The surface this binder covers is a patch of helix and loop on an NAD(P)H-dependent oxidoreductase subunit E from Dehalococcoidia bacterium. It mixes greasy side chains with aromatic rings and polar glutamine and asparagine. Everything below about structure or binding is computed from structural models; none of it has been measured.

The target chain reads: MERVEMMTTVAVDKADEIVDKYEGKSNALIQILLEIQHEDRWLSKEVLTRVGERLATPLSQIYQIATFYKAFSLAPRGQHMVTACMGR

The binder is a minibinder of 69 residues, and its starting sequence reads: PSAAELEGMAPRYLAEALRLAKKDKRKALRSLRRARRTLRRLAEEKGEYREARKLMTIHKYIRQYVNNQ

Predicted structure:
Amino acid sequence: MERVEMMTTVAVDKADEIVDKYEGKSNALIQILLEIQHEDRWLSKEVLTRVGERLATPLSQIYQIATFYKAFSLAPRGQHMVTACMGR
Amino acid sequence: PSAAELEGMAPRYLAEALRLAKKDKRKALRSLRRARRTLRRLAEEKGEYREARKLMTIHKYIRQYVNNQ
Repeated sequence: MERVEMMTTVAVDKADEIVDKYEGKSNALIQILLEIQHEDRWLSKEVLTRVGERLATPLSQIYQIATFYKAFSLAPRGQHMVTACMGR
Repeated sequence: PSAAELEGMAPRYLAEALRLAKKDKRKALRSLRRARRTLRRLAEEKGEYREARKLMTIHKYIRQYVNNQ
């Protein structure tokens, strides 16, 4: 297993634990995102995609909330992890 | 107010509600009501129903979060 895949798996597993805590309910979306950000200090594309899958919530809505308020950073402080131009 | 002014006001009320959620639930809910009224005006008076619907989705999730505090 490549180290990058191992780190991604660990982050996704942690996100799944938090989703399980709220029984996979989409009405807890903001709470889930805040708890994940608290653990990881940022919200990766892979984690946001997994949350959308688990909550049966379109990724576009997940990104709308994540970018709406600065508390939902998509990248480490002061840097974009996912470039804006990746939205081809 | 113009469509642009309403489009600027609603996100501010939503952000205020999120900021107040753990500090003052009553004020957070008040800001959510103001946001909903603003979004209703944006759709009904200005015809911007797509933008209003998008922001109402965010309103729904923020309201659920505030209610759980």

On the target, helices contribute Leu29, Ile30, Gln31, Leu34, Gln61, Gln64, Ile65 and Phe68, while loops contribute Ser26, Asn27, Ala28, Thr57 and Tyr69. The starting binder meets them with helices 1 and 3. From helix 1, Leu14 lies against target Phe68 and Leu18 against target Tyr69. From helix 3, Ile58, Tyr61, Ile62 and Tyr65 cover the greasy middle, with Thr57 on target Gln61 and Gln64 on target Asn27. Each round mutates the template, meaning the best design so far, and a mutant becomes the new template only if it is predicted to do better. At each step, try to guess the result before reading on.

The first round makes Arg19→Gln/Gln64→Asn. Arg19, on helix 1, has no lasting contact with the target; Gln64, on helix 3, rests against target Asn27. After Arg19→Gln/Gln64→Asn, the binder is predicted to bind more loosely. Asn64 still meets Asn27, and Gln19 remains without a partner. The shorter side chain at 64 may fill its place less well, but the contacts do not settle the matter. The template stays as it was.

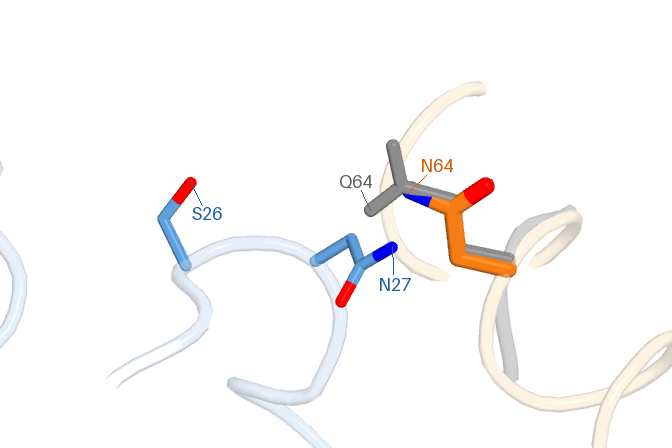
Close-up of Gln64→Asn beside target Ser26 and Asn27, with the old side chain in gray, the new one in orange and the target's residues in blue. Throughout, dashed lines are the polar contacts of just the one model drawn; the discussion ignores those that don't recur across predictions.

Next comes Pro11→Lys/Ala15→Thr, both on helix 1. In the template, Pro11 and Ala15 each only graze target Phe68. With Pro11→Lys/Ala15→Thr, the binder appears, in the models, to bind the target more tightly. Lys11 now lies firmly against Phe68, while Thr15 makes slight contact with Phe68 and Tyr69. Lysine's long chain probably covers the ring better than proline can, though the two mutations cannot be credited separately. This design becomes the template.

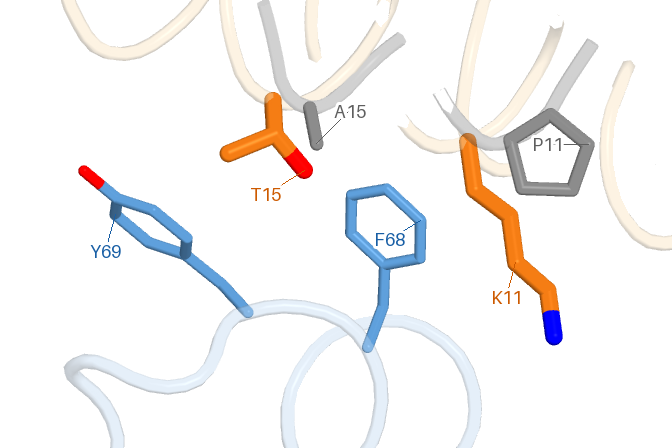
Close-up of Pro11→Lys and Ala15→Thr beside target Phe68 and Tyr69.

The following round tries Thr57→Ile/Lys60→Arg/Gln64→Met on helix 3. Thr57 sits on target Gln61, Lys60 skims the same glutamine, and Gln64 rests on target Asn27. Within the binder, the Thr57→Ile/Lys60→Arg/Gln64→Met change does not noticeably alter its predicted affinity for the target. Every new side chain keeps its predecessor's partner. Arginine also preserves lysine's positive charge, which may help explain the even result. The template is kept.

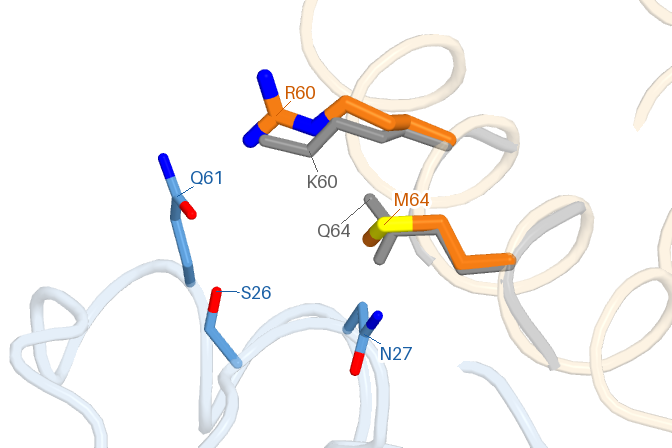
Close-up of Lys60→Arg and Gln64→Met beside target Ser26, Asn27 and Gln61.

Now a single mutation, Lys60→Gln, tests that position alone. Lys60 lightly touches target Gln61. The binder is changed by Lys60→Gln. What follows for predicted binding is impairment. Gln60 loses the touch on target Gln61, and neighboring Ile58 no longer reaches target Gln64. The new side chain is shorter and uncharged, so reach, charge or both may matter here. The template does not change.

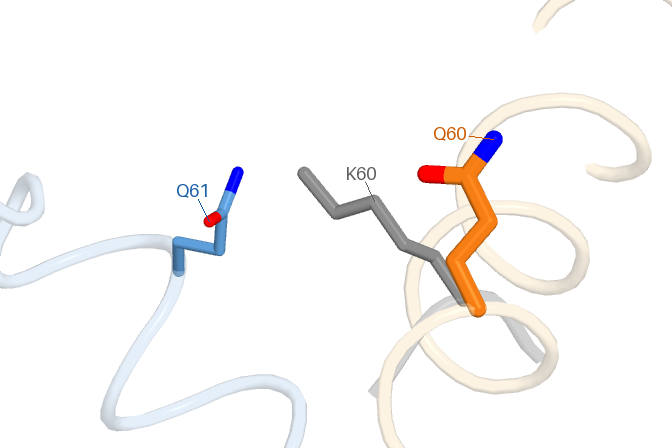
Close-up of Lys60→Gln beside target Gln61.

Another single mutation follows: Tyr65→Arg, near the end of helix 3. Tyr65 spreads over target Ile30, Gln31 and Leu34. What Tyr65→Arg does to binding, according to the prediction, is weaken it severely. Arg65 still lies on Ile30 and gains a hydrogen bond to Gln31, but its contact with Leu34 is gone. A charged side chain is likely a poor substitute for an aromatic ring beside greasy Ile30 and Leu34. The template holds.

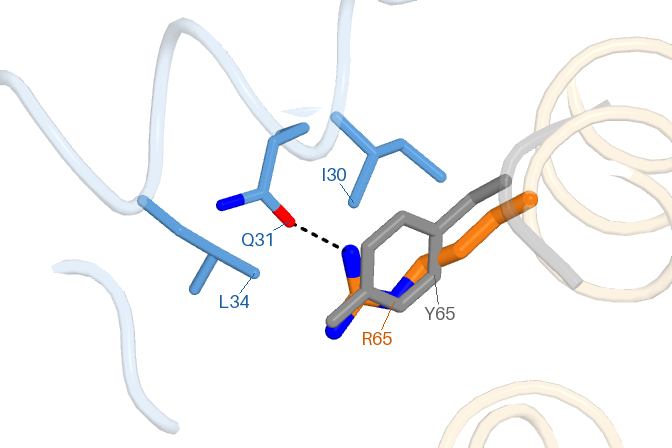
Close-up of Tyr65→Arg beside target Ile30, Gln31 and Leu34.

The next round combines Lys54→Val/Ile58→Tyr on helix 3. Lys54 brushes target Gln64, while Ile58 is buried against Gln64, Ile65 and Phe68. Predicted affinity class for Lys54→Val/Ile58→Tyr: badly compromised. The model cannot place either new side chain reliably, so there are no contacts to interpret. Tyrosine is much bulkier than isoleucine and may not fit the space, but the two mutations are not separated. The template remains in place.

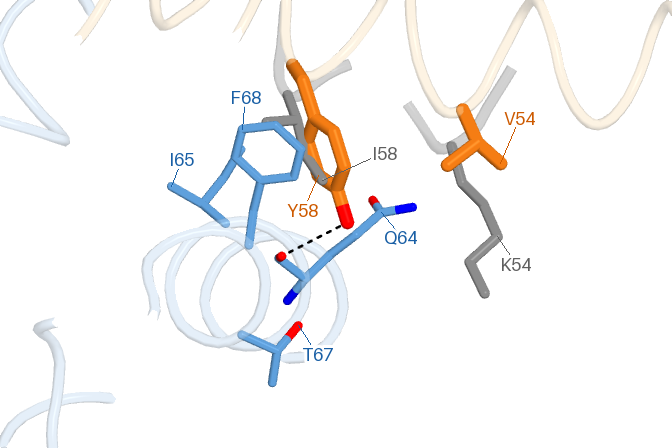
Close-up of Lys54→Val and Ile58→Tyr beside target Gln64, Ile65, Thr67 and Phe68.

Helix 1 is up next, with Lys11→Ser/Leu14→Phe/Arg19→Lys. Lys11 and Leu14 both lie on target Phe68, and Arg19 has no lasting partner. After Lys11→Ser/Leu14→Phe/Arg19→Lys, the binder is expected to bind far more loosely. Phe14 stays on Phe68 and Lys19 still finds nothing, but Ser11 offers Phe68 only a slight touch. Serine is probably too short to cover the ring, although the part played by Phe14 remains unknown. The template is retained.

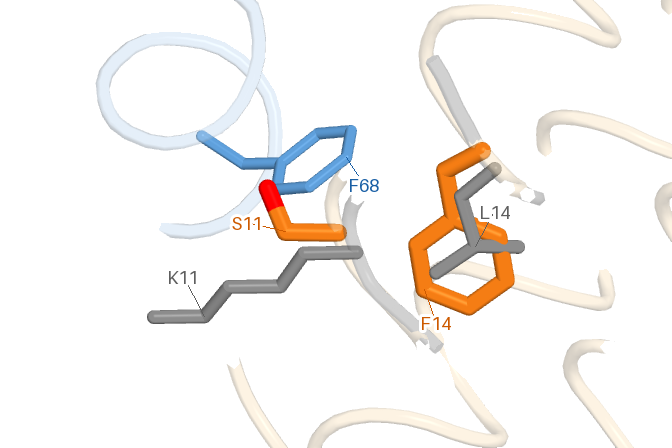
Close-up of Lys11→Ser and Leu14→Phe beside target Phe68.

The next trio, Leu18→Thr/Ile58→Val/Ile62→Val, trims side chains on both binding helices. Leu18 touches target Ile30 and Tyr69; Ile58 touches Gln64, Ile65 and Phe68; Ile62 sits on Ile30. With Leu18→Thr/Ile58→Val/Ile62→Val, the binder appears, by prediction, to bind the target more tightly. Thr18 leaves Ile30 but stays on Tyr69 and adds a hydrogen bond to it. Val58 gives up Gln64 yet keeps Ile65 and Phe68, and Val62 keeps Ile30. Elsewhere, Thr57 now meets target Gln64, and the side chain of Asn68 hydrogen-bonds to the backbone of target Asn27. The polar match between Thr18 and Tyr69 may contribute, but the gain belongs to the trio. It becomes the template.

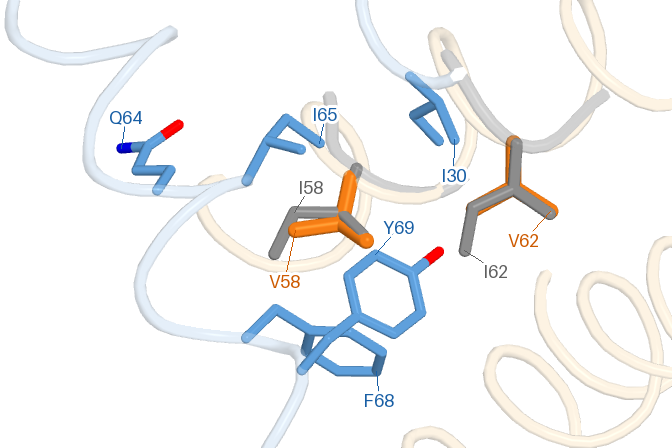
Close-up of Ile58→Val and Ile62→Val beside target Ile30, Gln64, Ile65, Phe68 and Tyr69.

From this template, the next round makes Thr57→Leu/Tyr61→Gln/Asn68→Thr. Thr57 lies on target Gln61 and Gln64. Tyr61 covers Leu29, Ile30, Gln61 and Ile65, with a hydrogen bond to target Gln61, while Asn68 holds the backbone of Asn27. Within the binder, the Thr57→Leu/Tyr61→Gln/Asn68→Thr change sharply decreases its predicted affinity for the target. Leu57 merely skims its old partners, and Thr68 has none. The binder's new Gln61 keeps Leu29, Ile30 and Ile65 but loses the target's Gln61. Replacing an aromatic ring with a polar chain probably hurts, though the blame cannot be divided. The template stands.

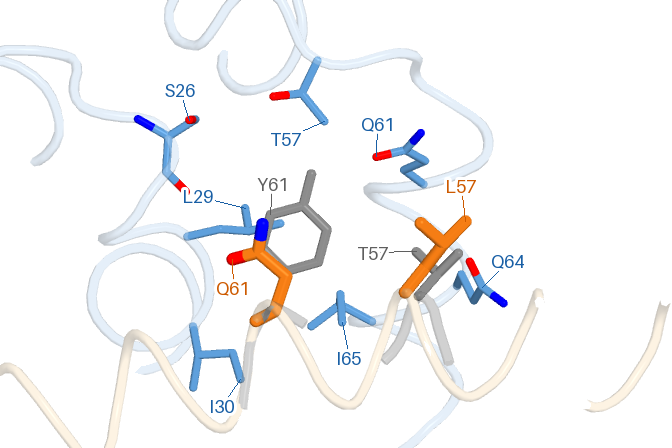
Close-up of Thr57→Leu and Tyr61→Gln beside target Ser26, Leu29, Ile30, Thr57, Gln61, Gln64 and Ile65.

The next mutations, Lys11→Pro/Thr18→Leu/Val62→Ile, restore the starting residue at each position. Lys11 lies on target Phe68, Thr18 contacts and hydrogen-bonds to Tyr69, and Val62 rests on Ile30. The binder is changed by Lys11→Pro/Thr18→Leu/Val62→Ile. What follows for binding, by prediction, is severe impairment. Pro11 remains on Phe68, Ile62 remains on Ile30, and Leu18 touches both Ile30 and Tyr69. Lys54 even gains contact with target Gln64. The visible loss is the hydrogen bond to Tyr69, which seems too little to explain so large a drop. The template is unchanged.

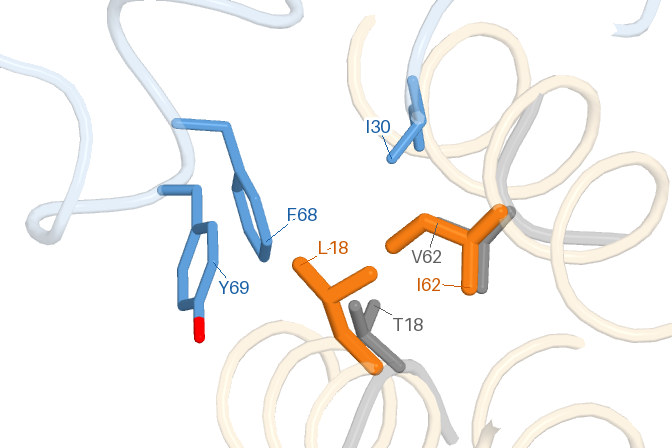
Close-up of Thr18→Leu and Val62→Ile beside target Ile30, Phe68 and Tyr69.

Helix 3 then receives Tyr61→Trp/Gln64→Arg/Asn68→Asp. Tyr61 lies across target Leu29, Ile30, Gln61 and Ile65 and hydrogen-bonds to Gln61; Gln64 rests on Asn27, and Asn68 bonds to that residue's backbone. What Tyr61→Trp/Gln64→Arg/Asn68→Asp is predicted to do to binding is weaken it greatly. Trp61 keeps the hydrogen bond and spreads onto Ser26 and Thr57, while Arg64 stays on Asn27. Lys60 also gains a hydrogen bond to target Gln61. Asp68, however, loses its hydrogen bond and only grazes Asn27 and Ala28. That lost bond may contribute, but no single mutation can be blamed. The template carries on.

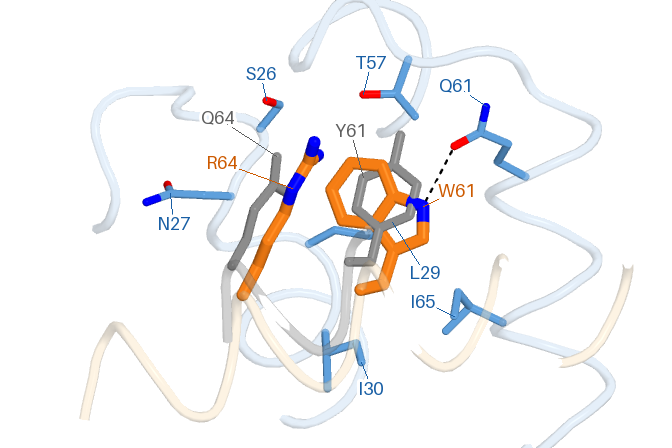
Close-up of Tyr61→Trp and Gln64→Arg beside target Ser26, Asn27, Leu29, Ile30, Thr57, Gln61 and Ile65.

Attention moves to helix 2 with Leu39→Ala, a lone mutation away from the interface. Leu39 has no lasting contact with the target. Predicted affinity class for Leu39→Ala: improved. Ala39 does not meet the target either. Elsewhere, Lys60 gains a hydrogen bond to target Gln61, while Leu55 loses its contact with Phe68. Any benefit must therefore be indirect, and the contacts do not show how it arises. This design becomes the template.

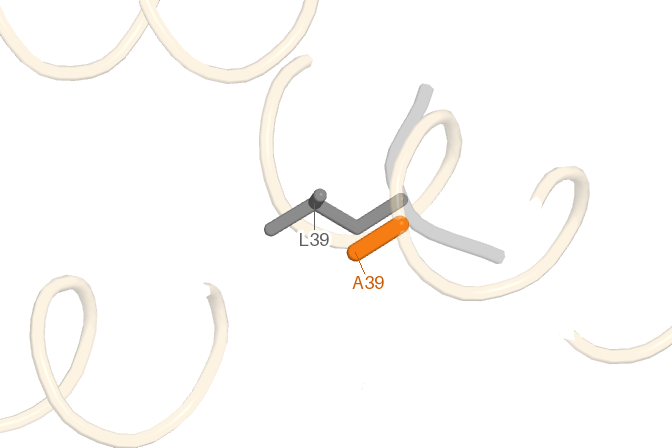
Close-up of Leu39→Ala on helix 2, where no target residue is close enough to be drawn.

The next round returns to helix 3 with Lys54→Leu alone. Lys54 just reaches target Gln64. After Lys54→Leu, the binder is predicted to bind more loosely. Leu54 actually makes fuller contact with Gln64, so more contact does not mean a better prediction. The loss of lysine's positive charge is one possible reason. The template stays put.

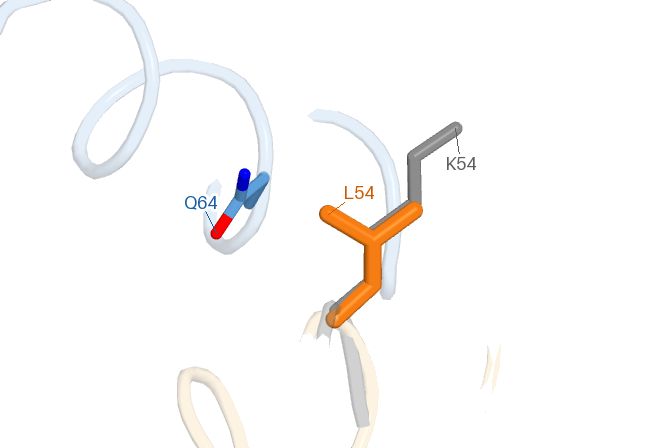
Close-up of Lys54→Leu beside target Gln64.

Lys11→Met/Lys54→Asn comes next, removing a positive charge from each binding helix. Lys11 covers target Phe68, and Lys54 lightly touches Gln64. With Lys11→Met/Lys54→Asn, the binder appears to bind the target far less tightly, as modelled. Met11 lies on target Phe72 instead of Phe68. Asn54 gains a hydrogen bond to Gln64, but Lys60 loses its own to target Gln61. Losing both charges may matter, and the pair cannot be split. The template survives.

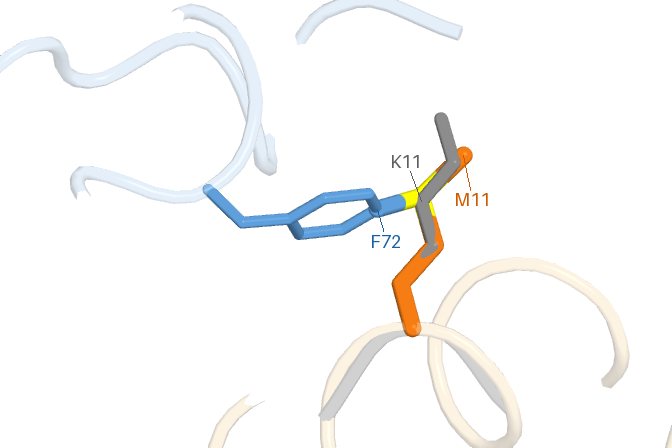
Close-up of Lys11→Met beside target Phe72, with the old binder laid onto the new pose.

Now consider Lys22→Leu/Val58→Gly. Lys22, on helix 1, skims target Gln31; Val58, on helix 3, is set against Ile65 and Phe68. Within the binder, the Lys22→Leu/Val58→Gly change strongly decreases its predicted affinity for the target. Neither new residue is placed with confidence. Glycine has no side chain to offer the greasy pair, which probably hurts, while the effect of Leu22 stays unknown. The template is not replaced.

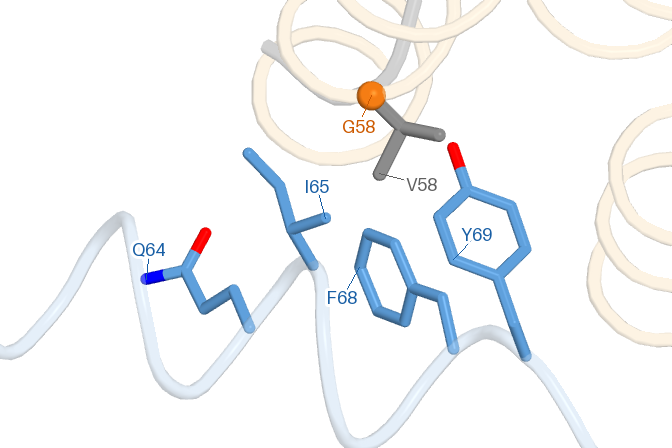
Close-up of Val58→Gly beside target Gln64, Ile65, Phe68 and Tyr69.

The following trio is Lys11→Gln/Lys60→Pro/Asn68→Gln. Lys11 lies on target Phe68, Lys60 hydrogen-bonds to Gln61, and Asn68 hydrogen-bonds to the backbone of Asn27. The binder is changed by Lys11→Gln/Lys60→Pro/Asn68→Gln. What follows for predicted binding is heavy impairment. Gln11 stays on Phe68, Gln68 keeps its hydrogen bond, and Thr15 gains contact with Tyr69. Pro60, though, loses the target entirely. Proline also tends to disrupt helices, a likely problem within helix 3, but the trio is untested in parts. The template persists.

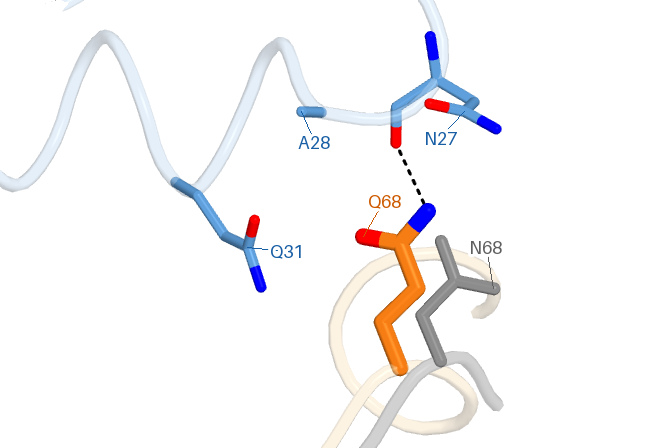
Close-up of Asn68→Gln beside target Asn27, Ala28 and Gln31, with the old binder laid onto the new pose.

Thr18→Leu now appears by itself. Thr18 contacts target Tyr69 and hydrogen-bonds to it. What Thr18→Leu does to binding, in the prediction, is weaken it. Leu18 touches Ile30 as well as Tyr69, but its greasy side chain cannot form the hydrogen bond. Lys60 also loses its bond to target Gln61. Losing these polar links is a plausible reason. The template is again unchanged.

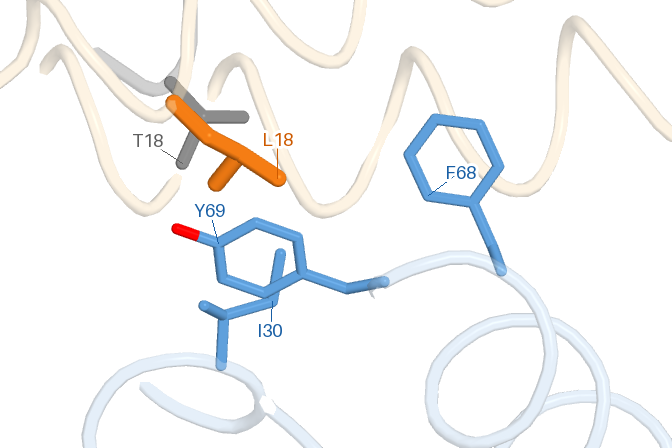
Close-up of Thr18→Leu beside target Ile30, Phe68 and Tyr69.

The overall best is therefore the template set by Leu39→Ala. It carries Pro11→Lys, Ala15→Thr, Leu18→Thr, Leu39→Ala, Ile58→Val and Ile62→Val, and is predicted to bind far more tightly than the start.

The best design reads: PSAAELEGMAKRYLTEATRLAKKDKRKALRSLRRARRTARRLAEEKGEYREARKLMTVHKYVRQYVNNQ

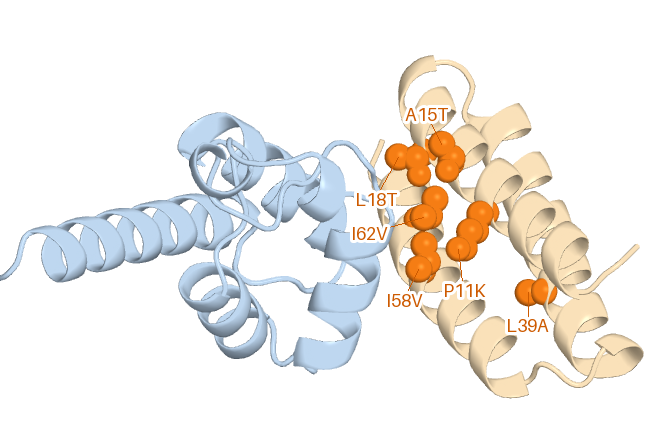
The whole final complex, with the target in pale blue, the binder in pale orange and the side chains that differ from the start shown as orange spheres.

What does this target want from a binder? The predictions favor a greasy and aromatic core on helix 3. Tyr65 has the clearest support, since arginine alone is very costly there. Tyr61 spans Leu29, Ile30, Gln61 and Ile65, and both glutamine and tryptophan fare badly in its place, though always in company. Position 58 favors a compact, branched side chain against Ile65 and Phe68; tyrosine and glycine both appear in poor combinations. Position 62 keeps a greasy residue on Ile30 throughout, but valine and isoleucine are not separated.

Around that core, the predictions favor polar and charged residues. Thr18 suits Tyr69 better than leucine does, a preference shown by a single mutation. Lys60 beats glutamine in the same direct way, while arginine is tolerated within a neutral trio. Lys54 is preferred to leucine despite its lighter contact. On helix 1, Leu14 and Lys11 cover Phe68; the replacements tried at both do poorly, but never alone. At the edge, Gln64 and Asn68 address Asn27, with methionine tolerated at 64 in that same trio. Every replacement tried at 68 sits in a losing group, even glutamine, which keeps the hydrogen bond.

The things to avoid, as the predictions have it, are a charge in place of Tyr65, greasy replacements at 18 and 54, and, more tentatively, proline within helix 3. Leu39→Ala adds a caution: a residue far from the target can still shift the prediction, and counting on contacts alone can mislead.